# Substitutions in a minibinder against a bacterial BFN domain-containing protein

The target was a bacterial BFN domain-containing protein.

Target sequence: MRVEMQIATITLDPDSKTPILVLKSIIGDRTLPIWVGLPEAASIISALQDVTFERPMTHDLFCTFIDQVKKELTRIEVCDLKGNTFYARIFFKDENTEFSLDARPSDAIALAVRLKARIYAAEHVLNMSETEVKTPEGEIEDDSEEGKKWAEYLAGLSPDDFGKYKV

Starting binder sequence: NESEKNAYRILLLLLAALQLSEANPNIKVYVTIDFDNEEGTTDIHIYIRDLDDPDDKWYYYHERFPRQ

A model of the two together, with the target as the first chain:
């Protein structure tokens, strides 16, 4: 049994330091948190923002290859969780033949977003890994003088300033 | 182009949050990037907490992006 999913959120938790990709079921309120690397998160964000780069990135290049060899990526599925590692499969077809490839979920999702293919998760994976994503606890200040300092810092960021600030 | 600028800005904010958290053990940073398929928008929410601050509060930053 498989459940259709969509990309809902990417989070950065203060403890993990690794981005978490959160999939949410199309029907119902099932969620699946998947830890991904920063480069993979960047690829997914770029695809969701409909970015077209002058030079093809790796996932763009692979999409071009799929087209050149006349294959159709029909869907991806997050199909297993073994030893804290998620497994995915990418499904392809040509004419009357279907085949699939093993992949990291982050790569499968990056391709699915680009090619507008459906994303699924196996029911047993959802059952095994249903973990609540942490949210900030405590009082939120959104108009404080300290908050204005943070807003100015973040608003003023540019690529040239990257990585040189401490607070 | 505008889509590239927006994606780059989102990634810059995410990476800045990571760097801030790594460089400052007393600072906790929580980030969410929400993708709204109905509105066609992407929102980044950044929460910053100084563990040494006795007020124990989260400071909040938000930026919204269209998807084109």

All structures, and the binding outcomes drawn from their interfaces, were computed rather than measured.

## 1. Y30Q/V31I

The Y30Q/V31I mutant was predicted to bind about as tightly as the starting design, which remained the current lead. On binder strand 1, Q30 kept the tyrosine's hydrogen bond to the target's K134 backbone and its contact with P136, but lost P14 and T135. Binder I31, like valine, lay against target L12.

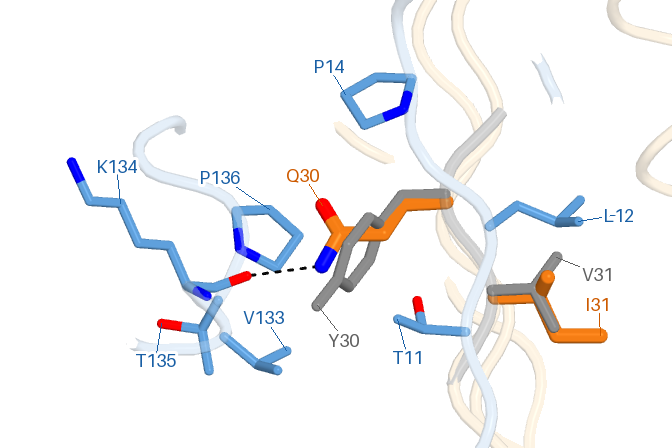
Y30Q/V31I, with old side chains in gray, new ones in orange, and target residues including L12, P14, K134 and P136 in blue. The close-ups each come from a single predicted structure, whose polar contacts are dashed; some don't hold up in repeat predictions, and the text doesn't count them.

## 2. I33W/N37Q

With I33W/N37Q, the modelled complex weakened greatly, and the pair was dropped. On binder strand 1, W33 kept the backbone hydrogen bond to target I10 and also reached I45 and L48, where its bulky ring may have caused crowding. In the following binder loop, Q37 touched target Q6 without asparagine's hydrogen bond.

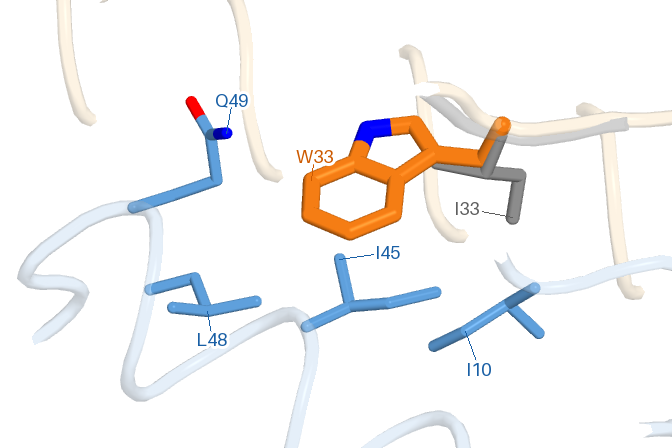
I33W with target I10, I45, L48 and Q49.

## 3. V31A/R67Q

V31A/R67Q gave a binder predicted to be on par with the current lead, which was kept. Binder A31 lost valine's packing against target L12 but preserved the backbone hydrogen bond, which needs no large side chain. The binder's loop residue 67 let go of target L48 and Q49, suggesting that those contacts were dispensable.

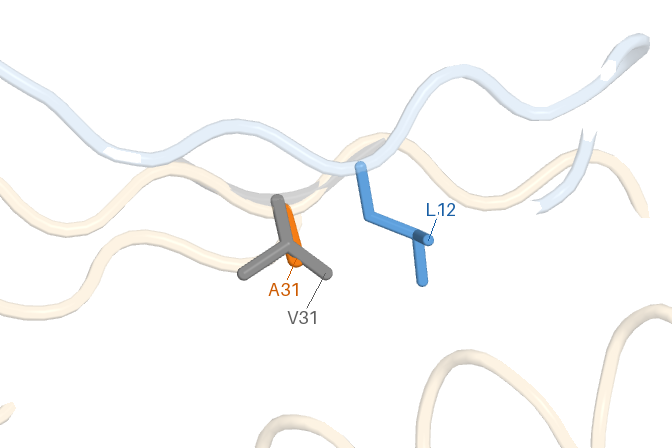
V31A beside target L12.

## 4. E22D/Y47F

In predicted binding, E22D/Y47F was essentially unchanged, so the current lead stood. On the binder helix, D22 formed a salt bridge with target K17, which glutamate had only grazed. On binder strand 2, F47 met target P136 and I140 as tyrosine had, so this nonpolar contact apparently needed no hydroxyl.

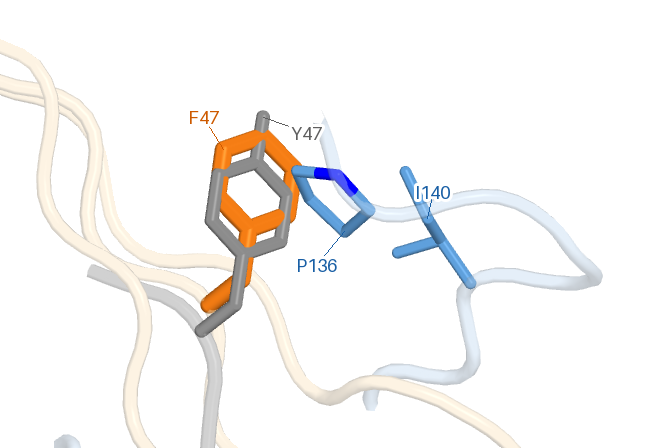
Y47F with target P136 and I140.

## 5. Y30L/Y59M

Computed binding after Y30L/Y59M remained comparable, and neither substitution was kept. Binder L30 stayed against target T135 and P136 but lost P14 and the hydrogen bond to K134. On binder strand 3, M59 gave up target E141 while still covering E146, G147 and W150, its flexible chain plausibly standing in for the ring.

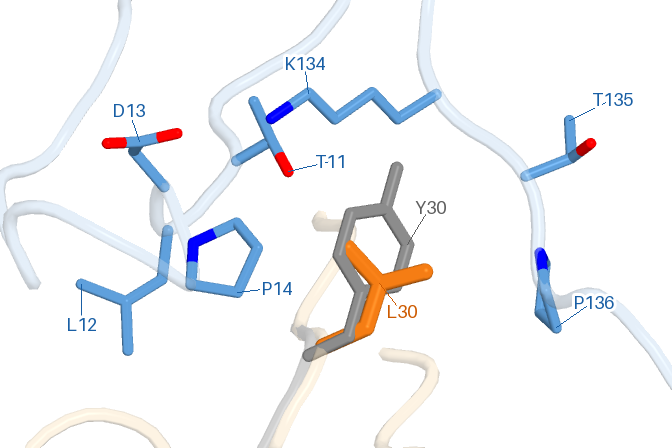
Y30L with target P14, K134, T135 and P136.

## 6. E22Q/D34N

The E22Q/D34N mutant was expected to bind about as well as the current lead and was set aside. Both substitutions turned an acid into a neutral amide. Binder Q22 still only brushed target K17, and N34 on binder strand 1 preserved the hydrogen bond to target T9, which evidently required no charge.

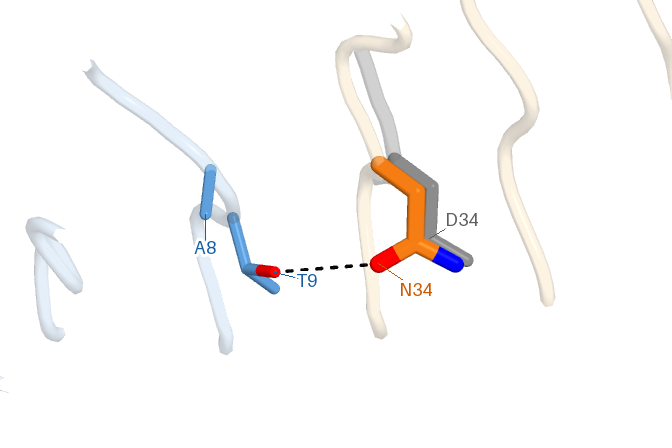
D34N with target A8 and T9.

## 7. L18R/T41A

Owing to L18R/T41A, the modelled complex strengthened, and this mutant became the current lead. On the binder helix, R18 lay against target L12 and K17 as leucine had, while position 41 on strand 2 had no lasting contact before or after. Elsewhere, binder D36 gained a salt bridge to target K24, and binder N37 lost its hydrogen bond to target Q6. Contacts at the substituted sites did not explain the gain.

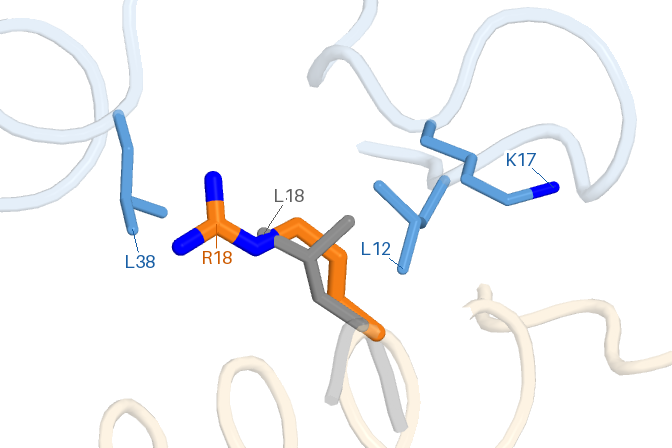
L18R with target L12, K17 and L38.

## 8. R9L/S21Y

R9L/S21Y in the binder helix was predicted to match the current lead and was not adopted. Binder L9 traded arginine's hydrogen bonds to the target's L154 and L157 backbone for packing against L157 and S158. Binder Y21 pressed against target P14 and K17, which serine had scarcely reached, and hydrogen-bonded to the P14 backbone. Gains and losses may have cancelled.

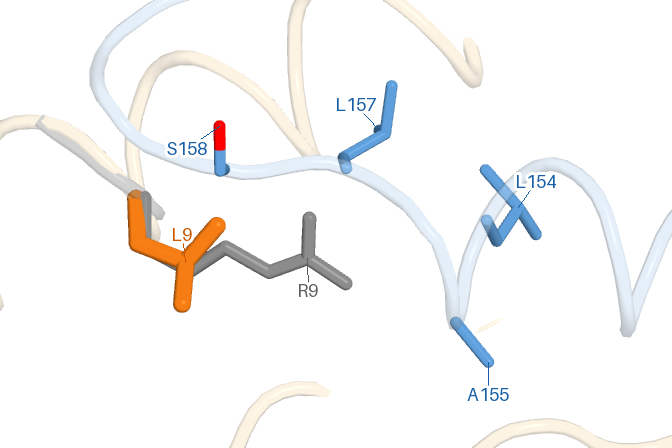
R9L with target L154, A155, L157 and S158.

## 9. R18D/I48W

In predicted binding, R18D/I48W was impaired, so the current lead stood. The short, acidic D18 of the binder lost target K17 and hardly reached L12. On binder strand 2, W48 kept target W150 and added G147, but binder Y59 lost its own contact with W150. Either lost reach or crowding could have been responsible.

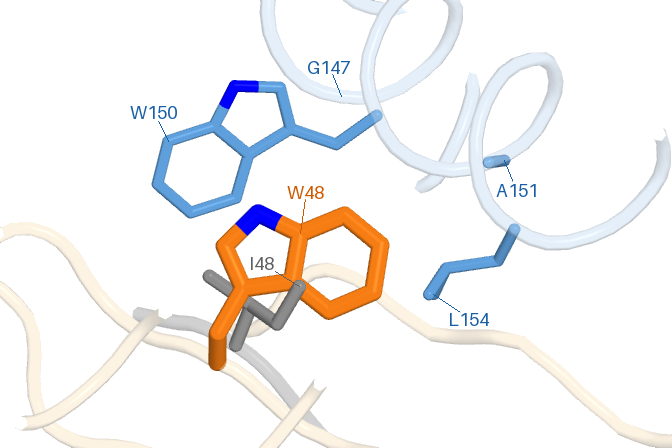
I48W with target G147, W150, A151 and L154.

## 10. A16I/I33W

Computed binding after A16I/I33W deteriorated sharply, and the pair was discarded. Binder helix position 16 switched from target F162 to L157, while binder W33 again reached beyond target I10 to I45 and L48. A large loss with a different partner substitution made the tryptophan's bulk the likely cause, although I33W was never tested alone.

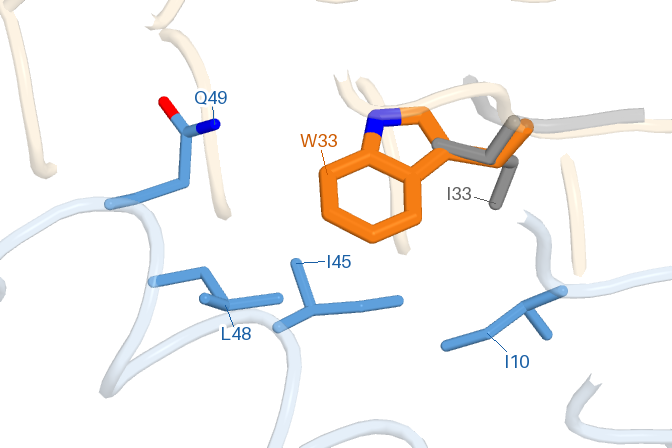
I33W among target I10, I45, L48 and Q49.

## 11. Y30L/D36N

The Y30L/D36N mutant was predicted to bind about as tightly as the current lead, which was retained. Binder L30 lost target P14 and K134 and only skimmed T135 and P136. On the same strand, neutral N36 lost target A8 and the salt bridge to K24, which argued against that bridge explaining the gain in mutant 7.

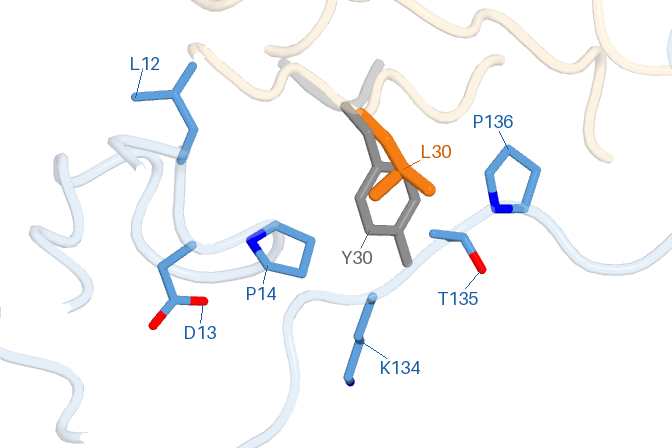
Y30L near target P14, K134, T135 and P136.

## 12. R18F/Y61L

With R18F/Y61L, the modelled complex weakened, and neither substitution was kept. Binder F18 retained arginine's contacts with target L12 and K17. On binder strand 3, Y61 had covered target A151, L154 and A155, whereas leucine only grazed A151 and L154. Poorer coverage of this nonpolar helix face was a plausible cause, though the lost arginine charge could also have mattered.

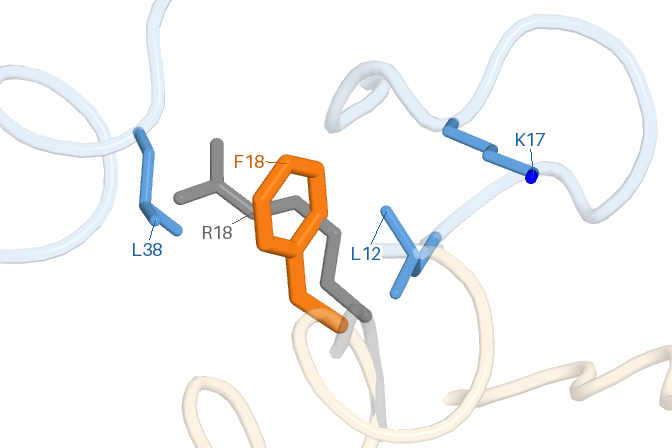
R18F with target L12, K17 and L38.

## 13. D34N/F35W

D34N/F35W was predicted to make a poorer binder than the current lead and was dropped. Binder N34 hydrogen-bonded to target T9, which aspartate had simply touched. Binder W35 kept phenylalanine's contacts with target I7, T9, I10 and L48 and added I45. Since D34N had been tolerated in mutant 6, an oversized ring at position 35 seemed the likelier cause.

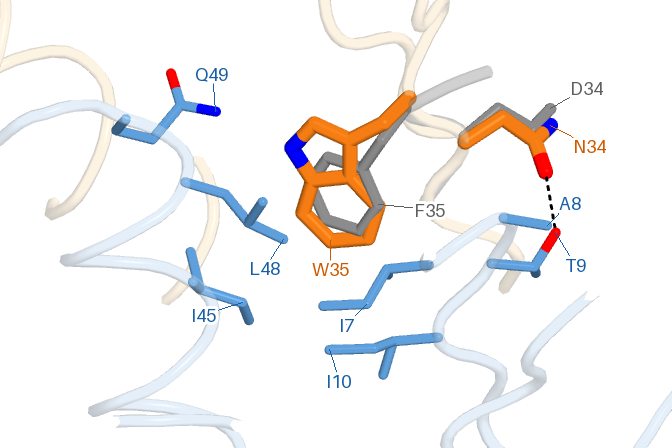
D34N/F35W with target I7, T9, I10, I45 and L48.

## 14. L13F/F35M

In predicted binding, L13F/F35M was about level with the current lead and did not replace it. On the binder helix, F13 spread from target L154 to A151 and A155, while R9 lost its hydrogen bonds to the target backbone. Binder M35 lost target I10 but still met I7, T9 and L48. The added packing may have offset these losses.

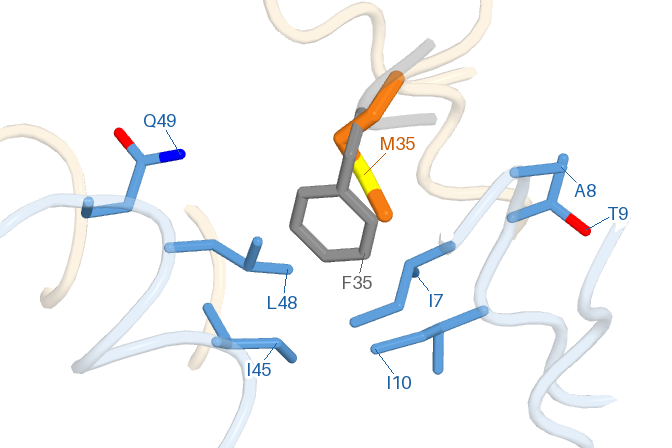
F35M with target I7, T9, I10 and L48.

## 15. Q19M/F35M

Computed binding after Q19M/F35M deteriorated, leaving the current lead in place. On the binder helix, M19 settled against target F162, which glutamine had only brushed. Binder M35 this time kept target I10 but lost I7, and binder L15 and R18 lost target L38 and K17, respectively. Methionine may have been an unreliable replacement for F35, but the contacts did not clearly explain the difference from mutant 14.

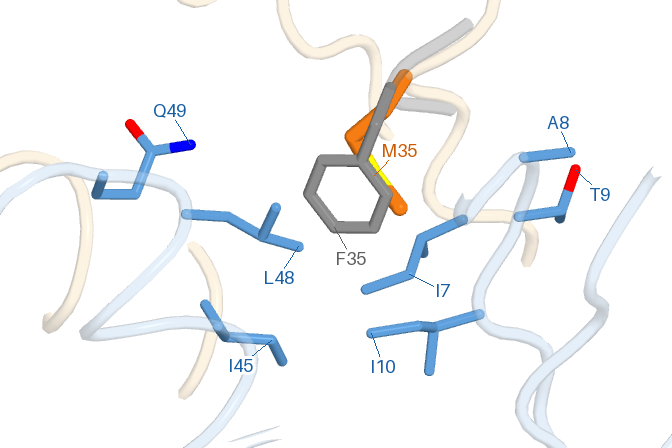
F35M near target I7, T9, I10 and L48.

## 16. A16Q/T32V

The A16Q/T32V mutant was expected to bind much like the current lead and was not carried forward. Binder position 16 shifted from target F162 to L154. On binder strand 1, V32 rested against target T9, whereas threonine had skimmed I10 and T11. Binder R9 again lost its hydrogen bonds to the target backbone without evident net cost.

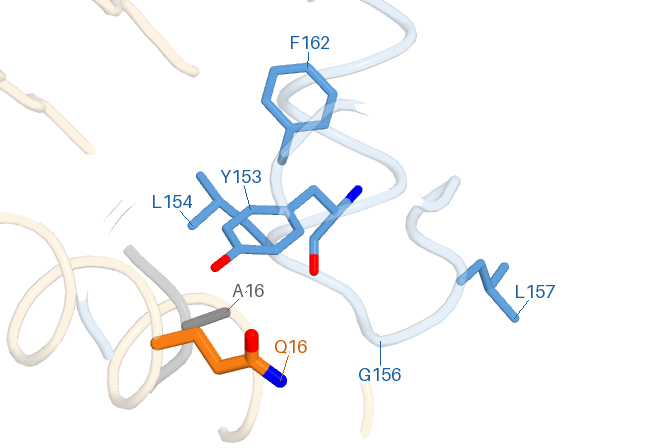
A16Q with target Y153, L154, L157 and F162.

## 17. S3I/Y61V

Owing to S3I/Y61V, the modelled complex weakened, and the pair was dropped. Near the start of the binder helix, I3 lost serine's hydrogen bond to the target's Q49 backbone. Binder V61 still met target A151 and L154 but fell short of A155. As in mutant 12, a smaller residue 61 accompanied the decline, though the lost serine bond could have contributed.

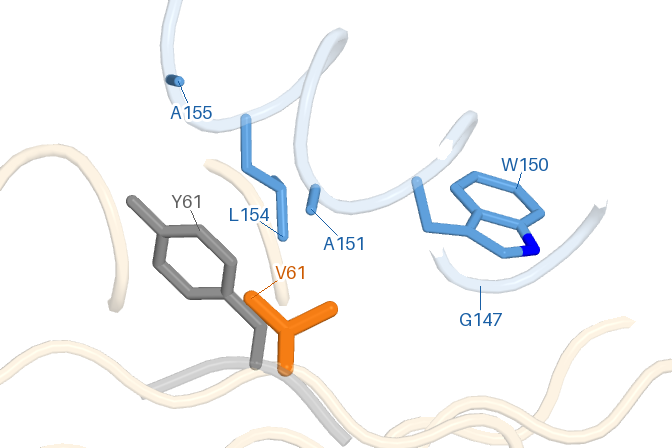
Y61V with target W150, A151, L154 and A155.

## 18. D34N/Y59I

D34N/Y59I gave a binder predicted to be on par with the current lead, which stayed. Binder N34 touched target T9 as aspartate had. Binder I59 kept target G147 and W150 and added E146, suggesting, like the earlier methionine, that a nonpolar chain without a ring sufficed here.

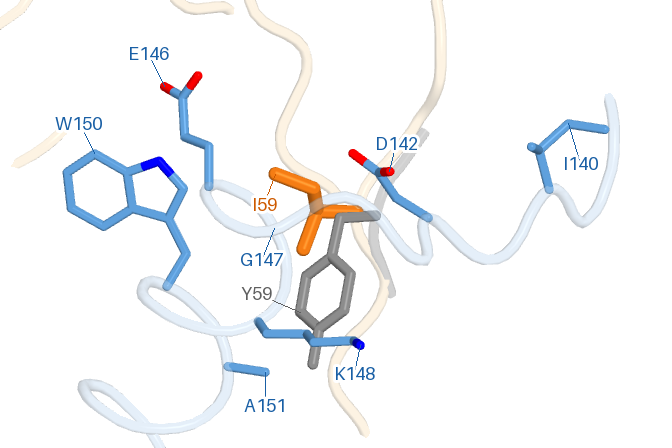
Y59I with target E146, G147 and W150.

## 19. Y8E/N37P

In predicted binding, Y8E/N37P was improved, and it became the current lead. On the binder helix, Y8 had only grazed target F53, whereas E8 lay against target P159. In the binder loop, P37 met target Q6, where asparagine had made no lasting contact. Binder S21 also gained a hydrogen bond to target K17, while binder D36 lost its salt bridge. Proline may have stiffened the loop, but neither substitution could be credited alone.

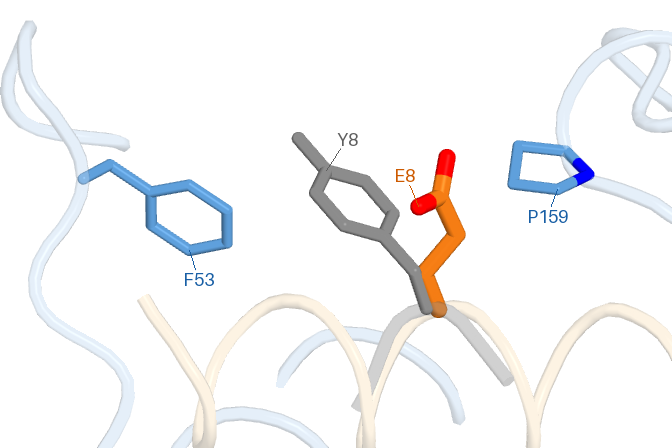
Y8E with target F53 and P159.

## The final design

The best design carried Y8E/L18R/N37P/T41A. It was predicted to bind better than the starting design, and its interface was modelled with confidence.

Final binder sequence: NESEKNAERILLLLLAARQLSEANPNIKVYVTIDFDPEEGATDIHIYIRDLDDPDDKWYYYHERFPRQ

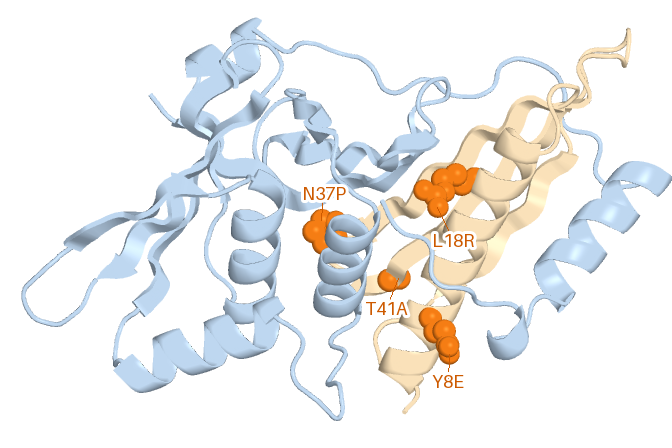
The whole final complex, with the target in pale blue, the binder in pale orange and side chains that differ from the start as orange spheres.

## What this target wants from a binder

The predictions favored a binder strand paired with the target's A8 to L12 backbone, with isoleucine at binder position 33 and phenylalanine at 35 against target I7, I10 and L48. They also favored a large ring at binder position 61, spanning target A151, L154 and A155. Binder I10, L11, L12 and L15 supplied nonpolar packing, and binder W58 hydrogen-bonded to the target's E137 to E141 loop, though none of these was varied.

The predicted gains came in pairs: arginine at binder position 18 with alanine at 41, and glutamate at 8 with proline at 37. Binder positions 22, 30, 31, 47 and 59 tolerated the replacements tried, and extra contacts alone did not ensure improvement.

The predictions argued most strongly against tryptophan at binder position 33. More tentatively, since every substitution had a partner, they disfavored tryptophan at 35, smaller aliphatic residues at 61, and the pairs R18D/I48W and Q19M/F35M.